# An antibody Fv against the ribosomal processing cysteine protease Prp

The target, Prp from Lactobacillaceae: MIQATFEHDDANRIVGFKLTGHADSGPYGSDIVCAAVSALSISTVNGLSTVASVTPIVVSKPDEGGFLSLRMPPVDDYIQERISQALLQSFENGLLDVEKQYSDYILIR

The starting Fv, with heavy (H:) and light (L:) chains each numbered sequentially: VH: EVQLVESGGGLVQPGGSLRLSCAASGFTSSSYIMHWVRQAPGKGLEWVAYIRTSSGSTSYADSVKGRFTISADTSKNTAYLQMNSLRAEDTAVYYCARASPWFPFLLYYWGQGTLVTVSS VL: DIQMTQSPSSLSASVGDRVTITCRASQSISMNLAWYQQKPGKAPKLLIYSAFLLNSGVPSRFSGSRSGTDFTLTISSLQPEDFATYYCQQHLSTPLTFGQGTKVEIK

Predicted complex (target, then binder):
């Protein structure tokens, strides 16, 4: 089962996330979930850099463990903060939709 | 820790056959994609084939389609490449390389390679 | 098939130099670009995937970037252990395709 953990600060802003667990724990259906989670997470990390102009701290290893960890730096600029939170909230909502349809394969915390 | 070890390379005449093995150890998942990639002496990298262990799904490069067969035995943590009707242009070091379902075409770990020489 | 055109074919550089290698895809591959390092007699090692993500354990002097279908590998300060051949590879679809390689040699 894939586990996605979001970290929030006191203002309920997303300040990081972590993807862990098996990339494939069952026949056939898990390939779709892995592809969806991979695409959404890569798009979000790229958007933080190219759209929000924010450089997150990223640790990644693309093995079967599916480990991707992101931590946000301090974001002092109001516009960069708003864009960053929009991207991160959109990512969280996307994963919640995947979880709703594929609850046997992914858990959002 | 993790290891991929290819074996079965050697000298063979044109039209001959060889079977390559790729033995895996230290990996924790039986659900992966194994690729074969070859490199002719002094040349670049050429993808040959893959197998998805979860479904048995396979794909082959046009240059080897109909002549090569990839297979896997997950109970032995081993993938195979059966090479038939070998030609001189098949002469290369053959690597097995592993991908995960996260990135099925990303070769995150490679074996050491085994040399296949096809010559009269 | 997606063709990968890599340049230059070789370069000579000194320790401490900034080195840049480029790779162009014949069509859009989004962010699906990997960089590998290969030393003589050894298998390739994954450096970068998704155009910009460093594989675990890869030194931070390596970085990747993208502009459309043009991708760049940069070594900010070349070290003695970085003399090798570098390959790009699109990881979007089959057949997997590689650039022809860039040999980085000591001057």
């Amino acid at each position: 089962m894939i586990q996605a953990t979001f970290e929030h600060d006191d203002a309920n802003r997303i300040v990081g996330f972590k993807l862990t667990g098996h990339a494939d724990s069952g026949p056939y259906g898990s390939d779709i979930v892995c592809a969806a989670v991979s695409a959404l997470s890569i798009s979000t990390v790229n958007g933080l850099s190219t759209v929000a102009s924010v450089t997150p701290i990223v640790v990644s290893k693309p093995d079967e463990g599916g480990f991707l960890s992101l931590r946000m730096p301090p974001v002092d600029d109001y516009i960069q903060e708003r864009i960053s939170q929009a991207l991160l909230q959109s990512f969280e909502n996307g994963l919640l939709d995947v979880e709703k349809q594929y609850s046997d394969y992914i858990l959002i915390r | 820790e993790v290891q991929l070890v290819e074996s079965g390379g050697g000298l063979v005449q044109p039209g001959g056959s060889l079977r390559l093995s790729c033995a895996a150890s230290g990996f924790t998942s039986s659900s992966y994609i194994m690729h074969w990639v070859r490199q002719a002496p002094g040349k670049g990298l050429e993808w040959v084939a893959y197998i998805r262990t979860s479904s048995g799904s396979t794909s082959y490069a046009d240059s080897v389609k109909g002549r090569f067969t990839i297979s896997a035995d997950t109970s032995k943590n081993t993938a195979y490449l059966q090479m038939n009707s070998l030609r001189a242009e098949d002469t290369a070091v053959y690597y097995c390389a592993r991908a995960s379902p996260w990135f099925p075409f990303l070769l995150y770990y490679w074996g050491q390679g085994t040399l296949v020489t096809v010559s009269s | 098939d997606i063709q990968m055109t890599q340049s230059p074919s070789s370069l000579s550089a000194s320790v401490g130099d900034r080195v840049t290698i480029t790779c162009r895809a014949s069509q859009s591959i989004s962010m699906n670009l990997a960089w590998y390092q290969q030393k003589p007699g050894k298998a390739p090692k994954l450096l970068i995937y998704s155009a910009f993500l460093l594989n675990s354990g890869v030194p931070s002097r390596f970085s990747g970037s993208r502009s459309g279908t043009d991708f760049t590998l940069t070594i900010s300060s070349l070290q003695p252990e970085d003399f090798a051949t570098y390959y790009c590879q699109q990881h979007l679809s089959t057949p997997l395709t590689f650039g022809q390689g860039t040999k980085v040699e000591i001057k």

All structures and binding changes described here were computed, not measured.

## Around the target's Pro62–Glu64 loop

Step 1 tried H:Arg98Tyr/L:Leu54Asn. The arginine formed a salt bridge with target Glu64 (target residues carry no prefix), and the leucine's backbone hydrogen-bonded to Ser60. Applied to the starting design, the pair was predicted to be detrimental to binding. The tyrosine only grazed Asp63, the asparagine found no lasting partner, and the Fv shifted, taking H:Ser29 and H:Tyr32 off Glu64. Losing the charge pair was a plausible cause, though either substitution could have contributed.

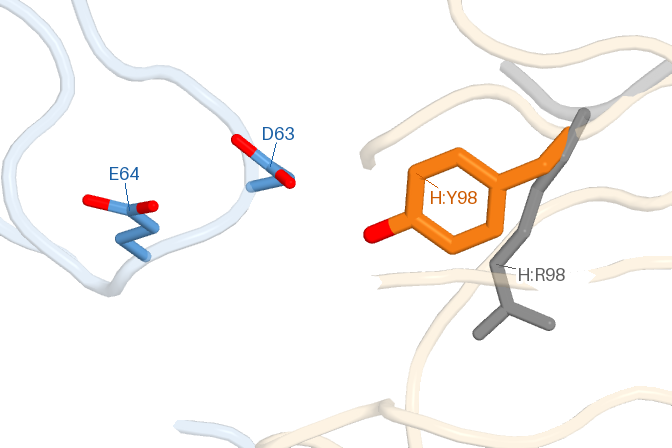
H:Arg98Tyr, with the old side chain in gray, the new one in orange, and target Asp63 and Glu64 in blue. Throughout, dashed lines are the polar contacts of just the one model drawn; the text follows the consensus of the predictions, so the two can differ.

Step 2 introduced H:Ser30Gln/L:Tyr49Phe. The serine had no stable contact, while the framework tyrosine hydrogen-bonded to Ser60 and lay against Pro62. The computed takeaway was that binding improved, making this the best design so far. The glutamine stayed free, the phenylalanine rested on Ser60 and Pro62, and H:Phe103 gained contact with Ser38. Apparently the ring was sufficient here, and the hydroxyl, which is costly to desolvate, was dispensable.

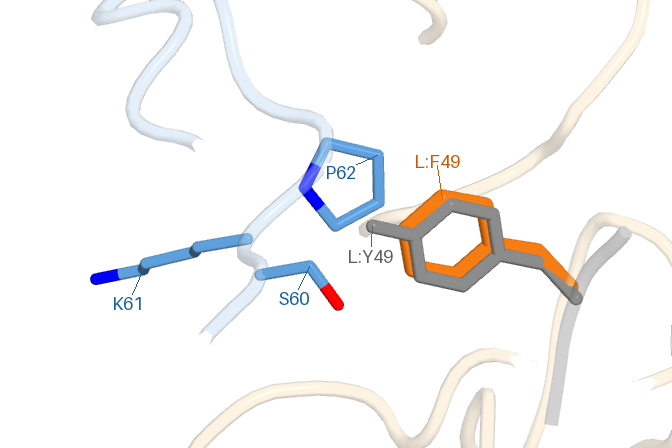
L:Tyr49Phe beside target Ser60, Lys61 and Pro62.

Step 3, H:Arg98Tyr/L:Met31Ser, replaced the salt-bridge partner of Glu64 and a methionine that brushed Asn46. One would expect this variant to bind far more weakly than the best design so far. The serine hydrogen-bonded to Asn46, but the tyrosine only skimmed Pro62, the Fv moved, and H:Ser100 lost its packing against Asp63 and Glu64. The new hydrogen bond seemingly could not compensate for a disturbed grip on the loop.

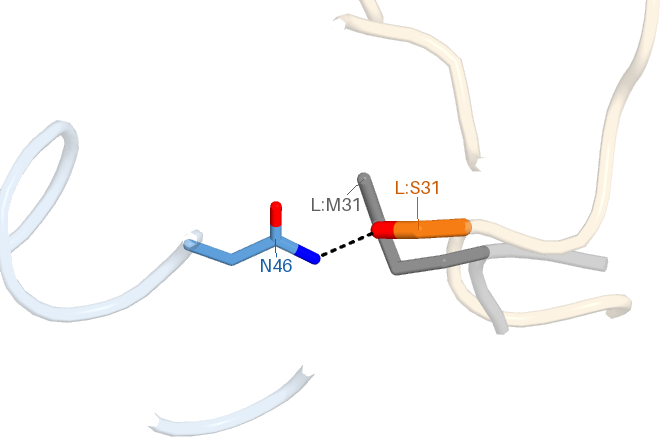
L:Met31Ser beside target Asn46.

## The helical face from Cys34 to Asn46

Step 4 combined H:Pro101Ser/H:Trp102Thr/H:Tyr108Arg/L:Leu54Asn. The proline touched Cys34, the tryptophan nestled among Ile2, Cys34, Val37 and Ser38, the tyrosine covered Pro62 through Glu64, and the leucine's backbone bonded to Ser60. The set was predicted to be severely detrimental to binding. The Fv could not be placed reliably, so no new contacts could be read. Removing two large aromatics and a loop-stiffening proline probably dismantled much of the CDR-H3 binding surface.

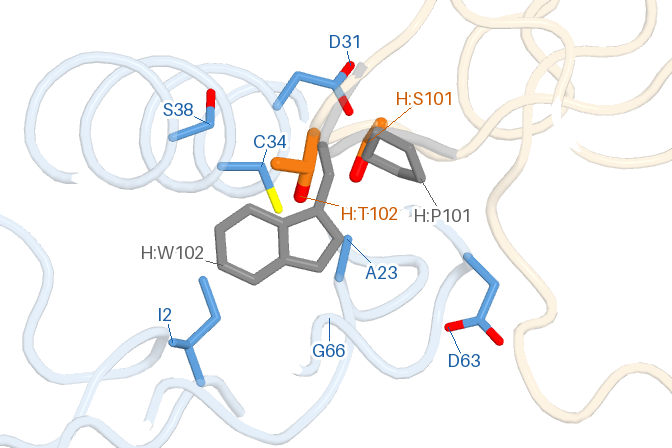
H:Trp102Thr and H:Pro101Ser laid onto the earlier design's pose, near target Ile2, Cys34 and Ser38.

Step 5 made H:Ser54Ala/L:Met31Phe, where the serine hydrogen-bonded to Asp31 and the methionine just reached Asn46. In the prediction, binding improved, and both substitutions were carried forward. The alanine settled against Ser25, and the phenylalanine lay across Ile42 and Asn46, one helical turn apart. A broad, rigid ring may cover that surface better than a flexible methionine, although its contribution was not separated from the alanine's.

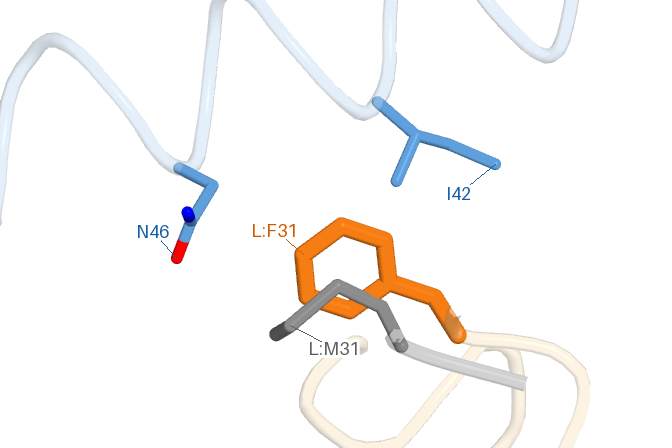
L:Met31Phe beside target Ile42 and Asn46.

Step 6, H:Arg98Tyr/H:Phe103Leu, changed the arginine paired with Glu64 and a ring that spanned Ser38, Ile42, Pro62 and Phe67. One would expect much weaker binding than for the best design so far. The leucine kept only Ile42 and Phe67, and the tyrosine hardly reached Pro62. The Fv shifted, with H:Val2 and H:Tyr109 meeting Asp63 as H:Ser100 released it. Poorer filling between helix and loop may have compounded the missing salt bridge.

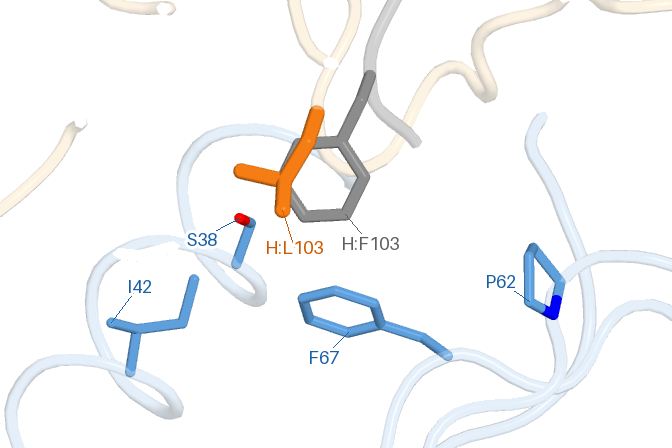
H:Phe103Leu among target Ser38, Ile42, Pro62 and Phe67.

## The loops carrying Asp24 and Glu64

Step 7 tested H:Ser31Asp/H:Tyr32Val in CDR-H1. The serine lightly touched His22, Asp24, Ser25 and Glu64, and the tyrosine grazed Glu64. The pair was predicted to be roughly neutral for binding and was not kept. The aspartate skimmed target Ser25 and Ser30, the valine made no lasting contact, and the H:Ser29 backbone gained a hydrogen bond to Glu64. Such peripheral side chains presumably had little to lose.

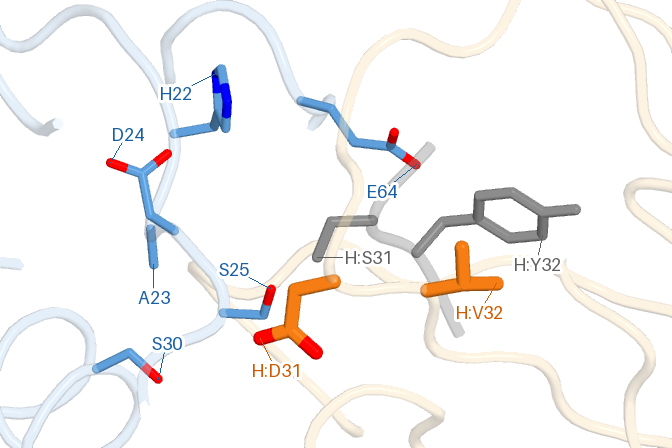
H:Ser31Asp and H:Tyr32Val near target His22, Asp24, Ser25, Ser30 and Glu64.

Step 8, H:Arg98Tyr/H:Phe103Pro, revisited the Glu64 salt bridge and the ring between Ser38, Ile42, Pro62 and Phe67. Modelled binding deteriorated sharply. The tyrosine had no stable partner, the proline touched only Phe67, and the displaced Fv lost the hydrogen bond from H:Ser100 to the Asp63 backbone. Every variant containing H:Arg98Tyr had shifted and fared worse, which implicated that shared substitution, though proline was probably also too small for its site.

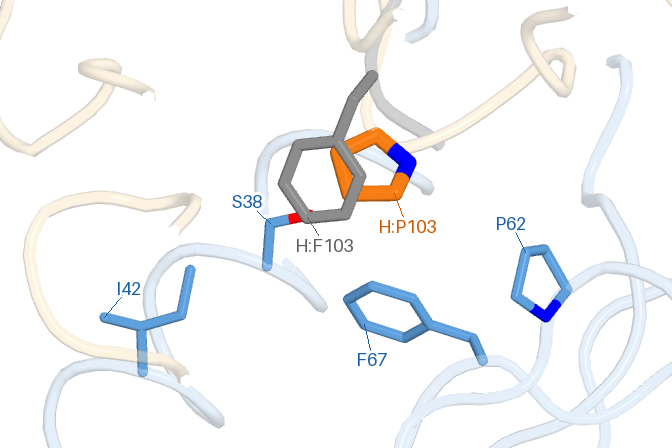
H:Phe103Pro among target Ser38, Ile42, Pro62 and Phe67.

Step 9 brought H:Ser31Gly/L:Ser56Arg. The heavy-chain serine loosely bordered both target loops, while the light-chain serine touched Lys61 and shared a backbone-to-backbone hydrogen bond with Ser60. One would expect this variant to bind more weakly than the best design so far. The arginine kept that bond and reached Val59, but placed a positive charge near Lys61, suggesting repulsion. The glycine only brushed Ser25, and H:Ser100 lost its bond to Asp63.

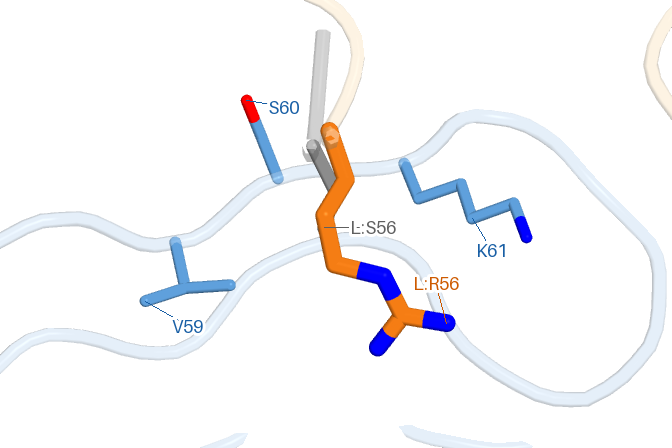
L:Ser56Arg beside target Val59, Ser60 and Lys61.

Step 10, H:Ser31Pro/H:Ala99Lys, altered the same lightly engaged heavy-chain serine and an alanine that just reached Glu64. The combination was predicted to be strongly detrimental to binding. The proline skimmed Asp24 through Gly26, and the lysine formed a salt bridge with Asp24. However, contacts along the other loop were reshuffled, with H:Ser29 leaving Glu64 and H:Ser100 leaving Asp63. Accommodating a long lysine or a rigid proline may have cost more than the bridge returned.

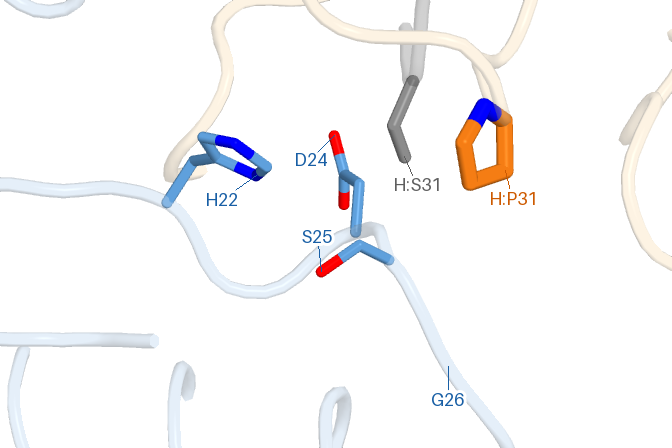
H:Ser31Pro near target His22, Asp24, Ser25 and Gly26.

## CDR-L2 and CDR-H3 between Ile42 and the Ser60 strand

Step 11 tried L:Ser50Asp/L:Ser56Phe. The first serine rested on Ile42, and the second touched Lys61 and bonded to the Ser60 backbone. The predicted takeaway was that binding deteriorated greatly. The phenylalanine preserved the old contacts and added Val59, while the aspartate remained against Ile42, which gained L:Leu53 as a neighbor but lost H:Phe103. A carboxylate pressed against a hydrophobic side chain was the likelier liability.

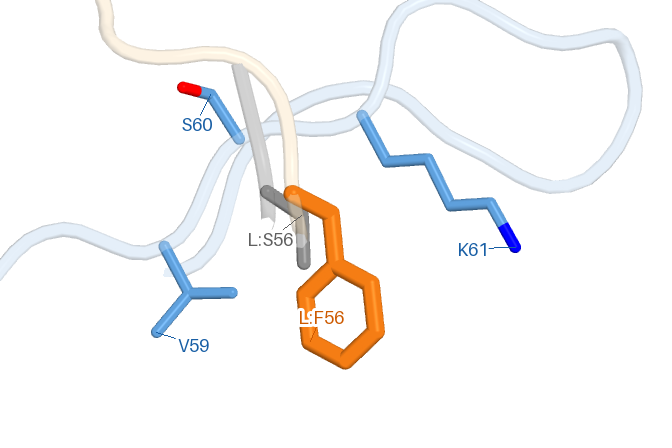
L:Ser56Phe beside target Val59, Ser60 and Lys61.

Step 12 combined H:Ser31Ile/H:Arg98Lys/H:Tyr108Phe/L:Phe31His. The serine was peripheral, the arginine and tyrosine held Glu64 through a salt bridge and a hydrogen bond, and the phenylalanine covered Ile42 and Asn46. One would expect far weaker binding than for the best design so far. Both links to Glu64 vanished: the lysine merely grazed Asp63, and H:Phe108 kept only Pro62. The histidine retained just Ile42, and the isoleucine was unengaged. Positive charge alone apparently could not replace arginine's reach and hydrogen-bonding geometry.

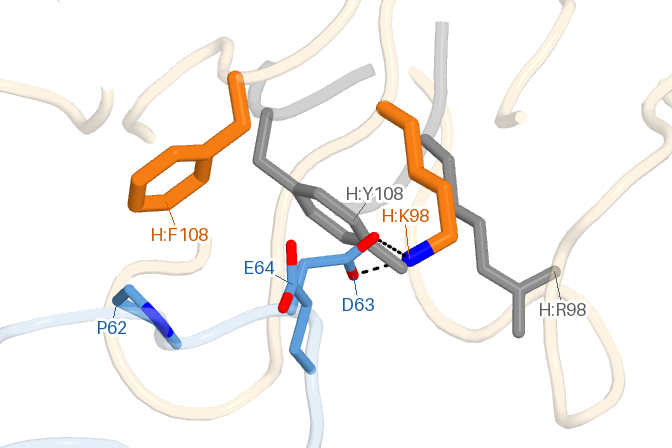
H:Tyr108Phe and H:Arg98Lys beside target Pro62, Asp63 and Glu64.

Step 13 made H:Ser29Ala/H:Tyr32Val/L:Phe52Val/L:Leu54Ile. The serine and, faintly, the tyrosine touched Glu64, the phenylalanine covered Ile42, Val45 and Asn46, and the leucine's backbone bonded to Ser60. Together these were predicted to be very detrimental to binding. The isoleucine preserved the backbone bond, but L:Val52 scarcely reached Asn46, H:Val32 only brushed Ser25, and the alanine lost contact. Uncovering the helix while loosening the hold on Glu64 probably explained the decline.

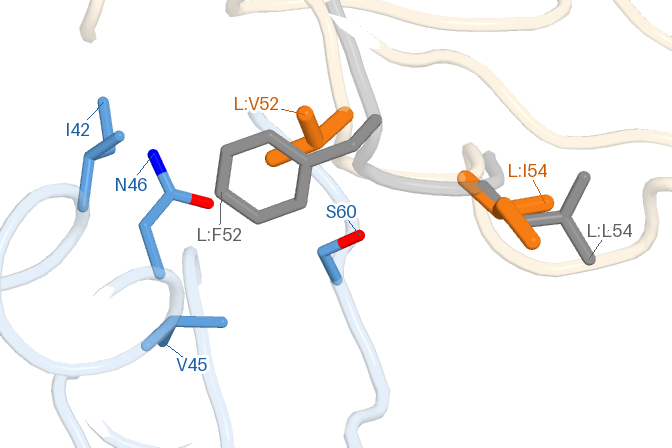
L:Phe52Val and L:Leu54Ile near target Ile42, Val45, Asn46 and Ser60.

Step 14 introduced H:Ala54Ser/H:Phe103Leu/L:Phe49Tyr/L:His91Tyr. The alanine touched Ser25, H:Phe103 spanned helix and loop, L:Phe49 lay on Ser60, Pro62 and Phe67, and the histidine had no lasting contact. Computed binding deteriorated steeply. The serine moved to Pro27, L:Tyr91 stayed free, and L:Tyr49 regained its Ser60 hydrogen bond but left Phe67. The leucine held only Phe67, and H:Ser100 released Asp63 and Glu64. With H:Arg98 unchanged this time, the result strengthened the suspicion that H:103 needed its ring.

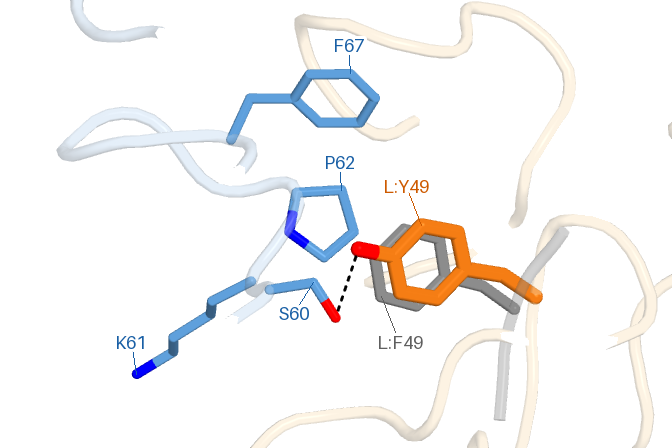
L:Phe49Tyr beside target Ser60, Lys61, Pro62 and Phe67.

Step 15, L:Phe52Trp/L:Leu54Glu, changed the ring over Ile42, Val45 and Asn46 and the residue whose backbone bonded to Ser60. One would expect this variant to bind much more weakly than the best design so far. The tryptophan touched Val45 and Val58 and hydrogen-bonded to Asn46, but left Ile42, while the glutamate lost the Ser60 bond. Farther away, the salt bridge from H:Arg52 to Asp31 broke, suggesting that a poor fit in CDR-L2 was felt across the interface.

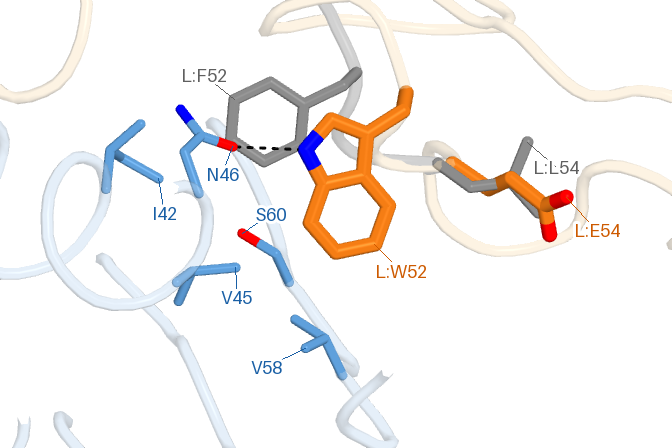
L:Phe52Trp and L:Leu54Glu near target Ile42, Val45, Asn46, Val58 and Ser60.

## The charged residues around His22 and Pro62

Step 16 tested H:Arg98Trp/H:Ser100Val/H:Leu106Met/L:Leu53Glu. The arginine paired with Glu64, the serine hydrogen-bonded to the Pro62 and Asp63 backbone, H:Leu106 touched Pro62, and L:Leu53 lightly bordered Ile42, Val58, Ser60, Phe67 and Leu68. The set was predicted to be highly detrimental to binding. No dependable placement emerged, so contacts could not explain the result. Stripping polar partners from the loop while putting a charge beside a mostly hydrophobic patch was presumably too much.

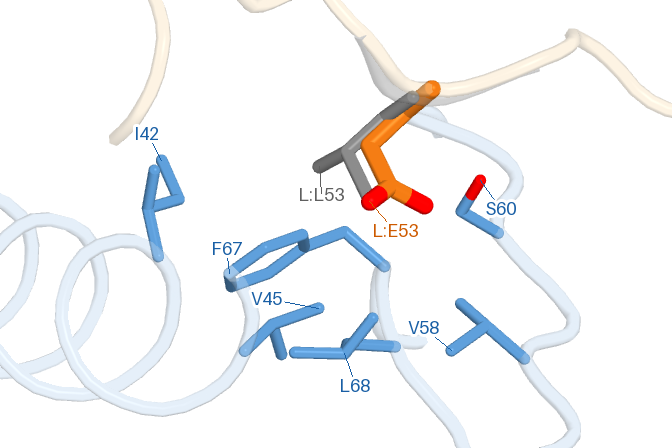
L:Leu53Glu laid onto the earlier design's pose, near target Ile42, Val58, Phe67 and Leu68.

Step 17 combined H:Ala54Ser/H:Ser100Asp/H:Pro101Lys/H:Tyr108Phe. The alanine touched Ser25 and the proline His22, while the serine and tyrosine held Pro62 through Glu64. In the model, binding deteriorated greatly. The aspartate hydrogen-bonded to His22, and the lysine reached target Ser30 and Cys34 and formed a salt bridge with Asp31. Meanwhile H:Ser54 was unengaged, H:Phe108 kept only Pro62, and even the unchanged H:Arg98 lost its bridge to Glu64. The new polar contacts seemed a poor exchange for the network on that acidic loop.

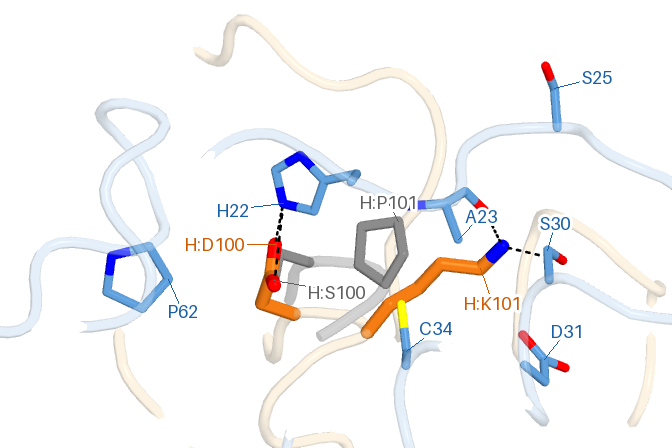
H:Pro101Lys and H:Ser100Asp near target His22, Ser30, Asp31, Cys34 and Pro62.

Step 18 made H:Ser31Phe/H:Ala54Ser/H:Leu107Pro/L:Ser56Glu. H:Ser31 skimmed His22, Asp24, Ser25 and Glu64, the alanine touched Ser25, the leucine had no stable contact, and L:Ser56 met Lys61 and the Ser60 backbone. One would expect this variant to bind more tightly than the best design so far, which it replaced. The glutamate kept the backbone bond, reached Val59 and formed a salt bridge with Lys61. The phenylalanine lay on His22 and Ser25, while H:Ser54, H:Arg52 and H:Pro101 all engaged Asp24. The new proline had no lasting partner. Charge complementarity at L:56 would fit the poorer results with arginine and phenylalanine there, but no single substitution could be credited.

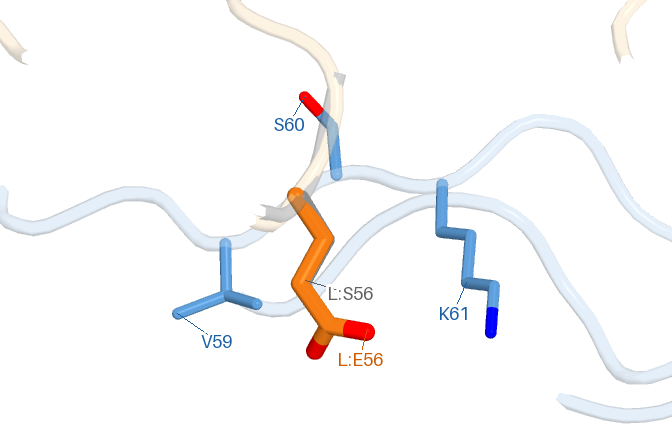
L:Ser56Glu beside target Val59, Ser60 and Lys61.

## The whole interface

The step 18 design was the best overall, with a confidently modelled interface and far better predicted binding than the start. It carried H:Ser30Gln/H:Ser31Phe/H:Leu107Pro/L:Met31Phe/L:Tyr49Phe/L:Ser56Glu, H:54 having returned to serine.

Its sequence: VH: EVQLVESGGGLVQPGGSLRLSCAASGFTSQFYIMHWVRQAPGKGLEWVAYIRTSSGSTSYADSVKGRFTISADTSKNTAYLQMNSLRAEDTAVYYCARASPWFPFLPYYWGQGTLVTVSS VL: DIQMTQSPSSLSASVGDRVTITCRASQSISFNLAWYQQKPGKAPKLLIFSAFLLNEGVPSRFSGSRSGTDFTLTISSLQPEDFATYYCQQHLSTPLTFGQGTKVEIK

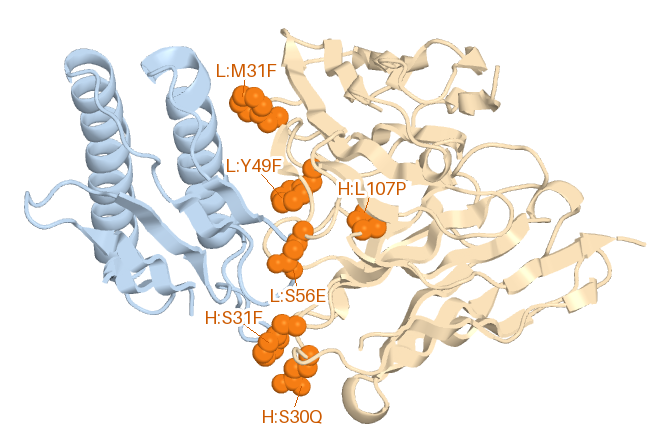
The final complex, with the target in pale blue, the binder in pale orange and side chains that differ from the start as orange spheres.

Because substitutions always came in groups, preferences at single positions remained inferences. Above all, the predictions favored preserving the CDR-H3 grip on the Pro62–Glu64 loop: arginine at H:98 and tyrosine at H:108 for Glu64, and a small hydrogen-bonding serine at H:100 for the backbone. Next to these, they favored keeping H:Pro101 and two large aromatics, H:Trp102 against Cys34, Val37 and Ser38, and H:Phe103 between Ile42, Pro62 and Phe67.

In the light chain, they favored phenylalanines at L:31 and L:52 over the helix and at L:49 over Pro62, along with backbone hydrogen bonds from L:54 and L:56 to Ser60. The rim offered more freedom, and the best design placed an acid at L:56 opposite Lys61, a ring at H:31 against His22, and H:Arg52 between Asp24 and Asp31.

The predictions disfavored shrinking the central aromatics, resizing L:Phe52, placing acids beside Ile42, and bringing positive charge near Lys61. Above all, they disfavored new salt bridges or hydrogen bonds that came at the expense of the existing hold on Asp63 and Glu64.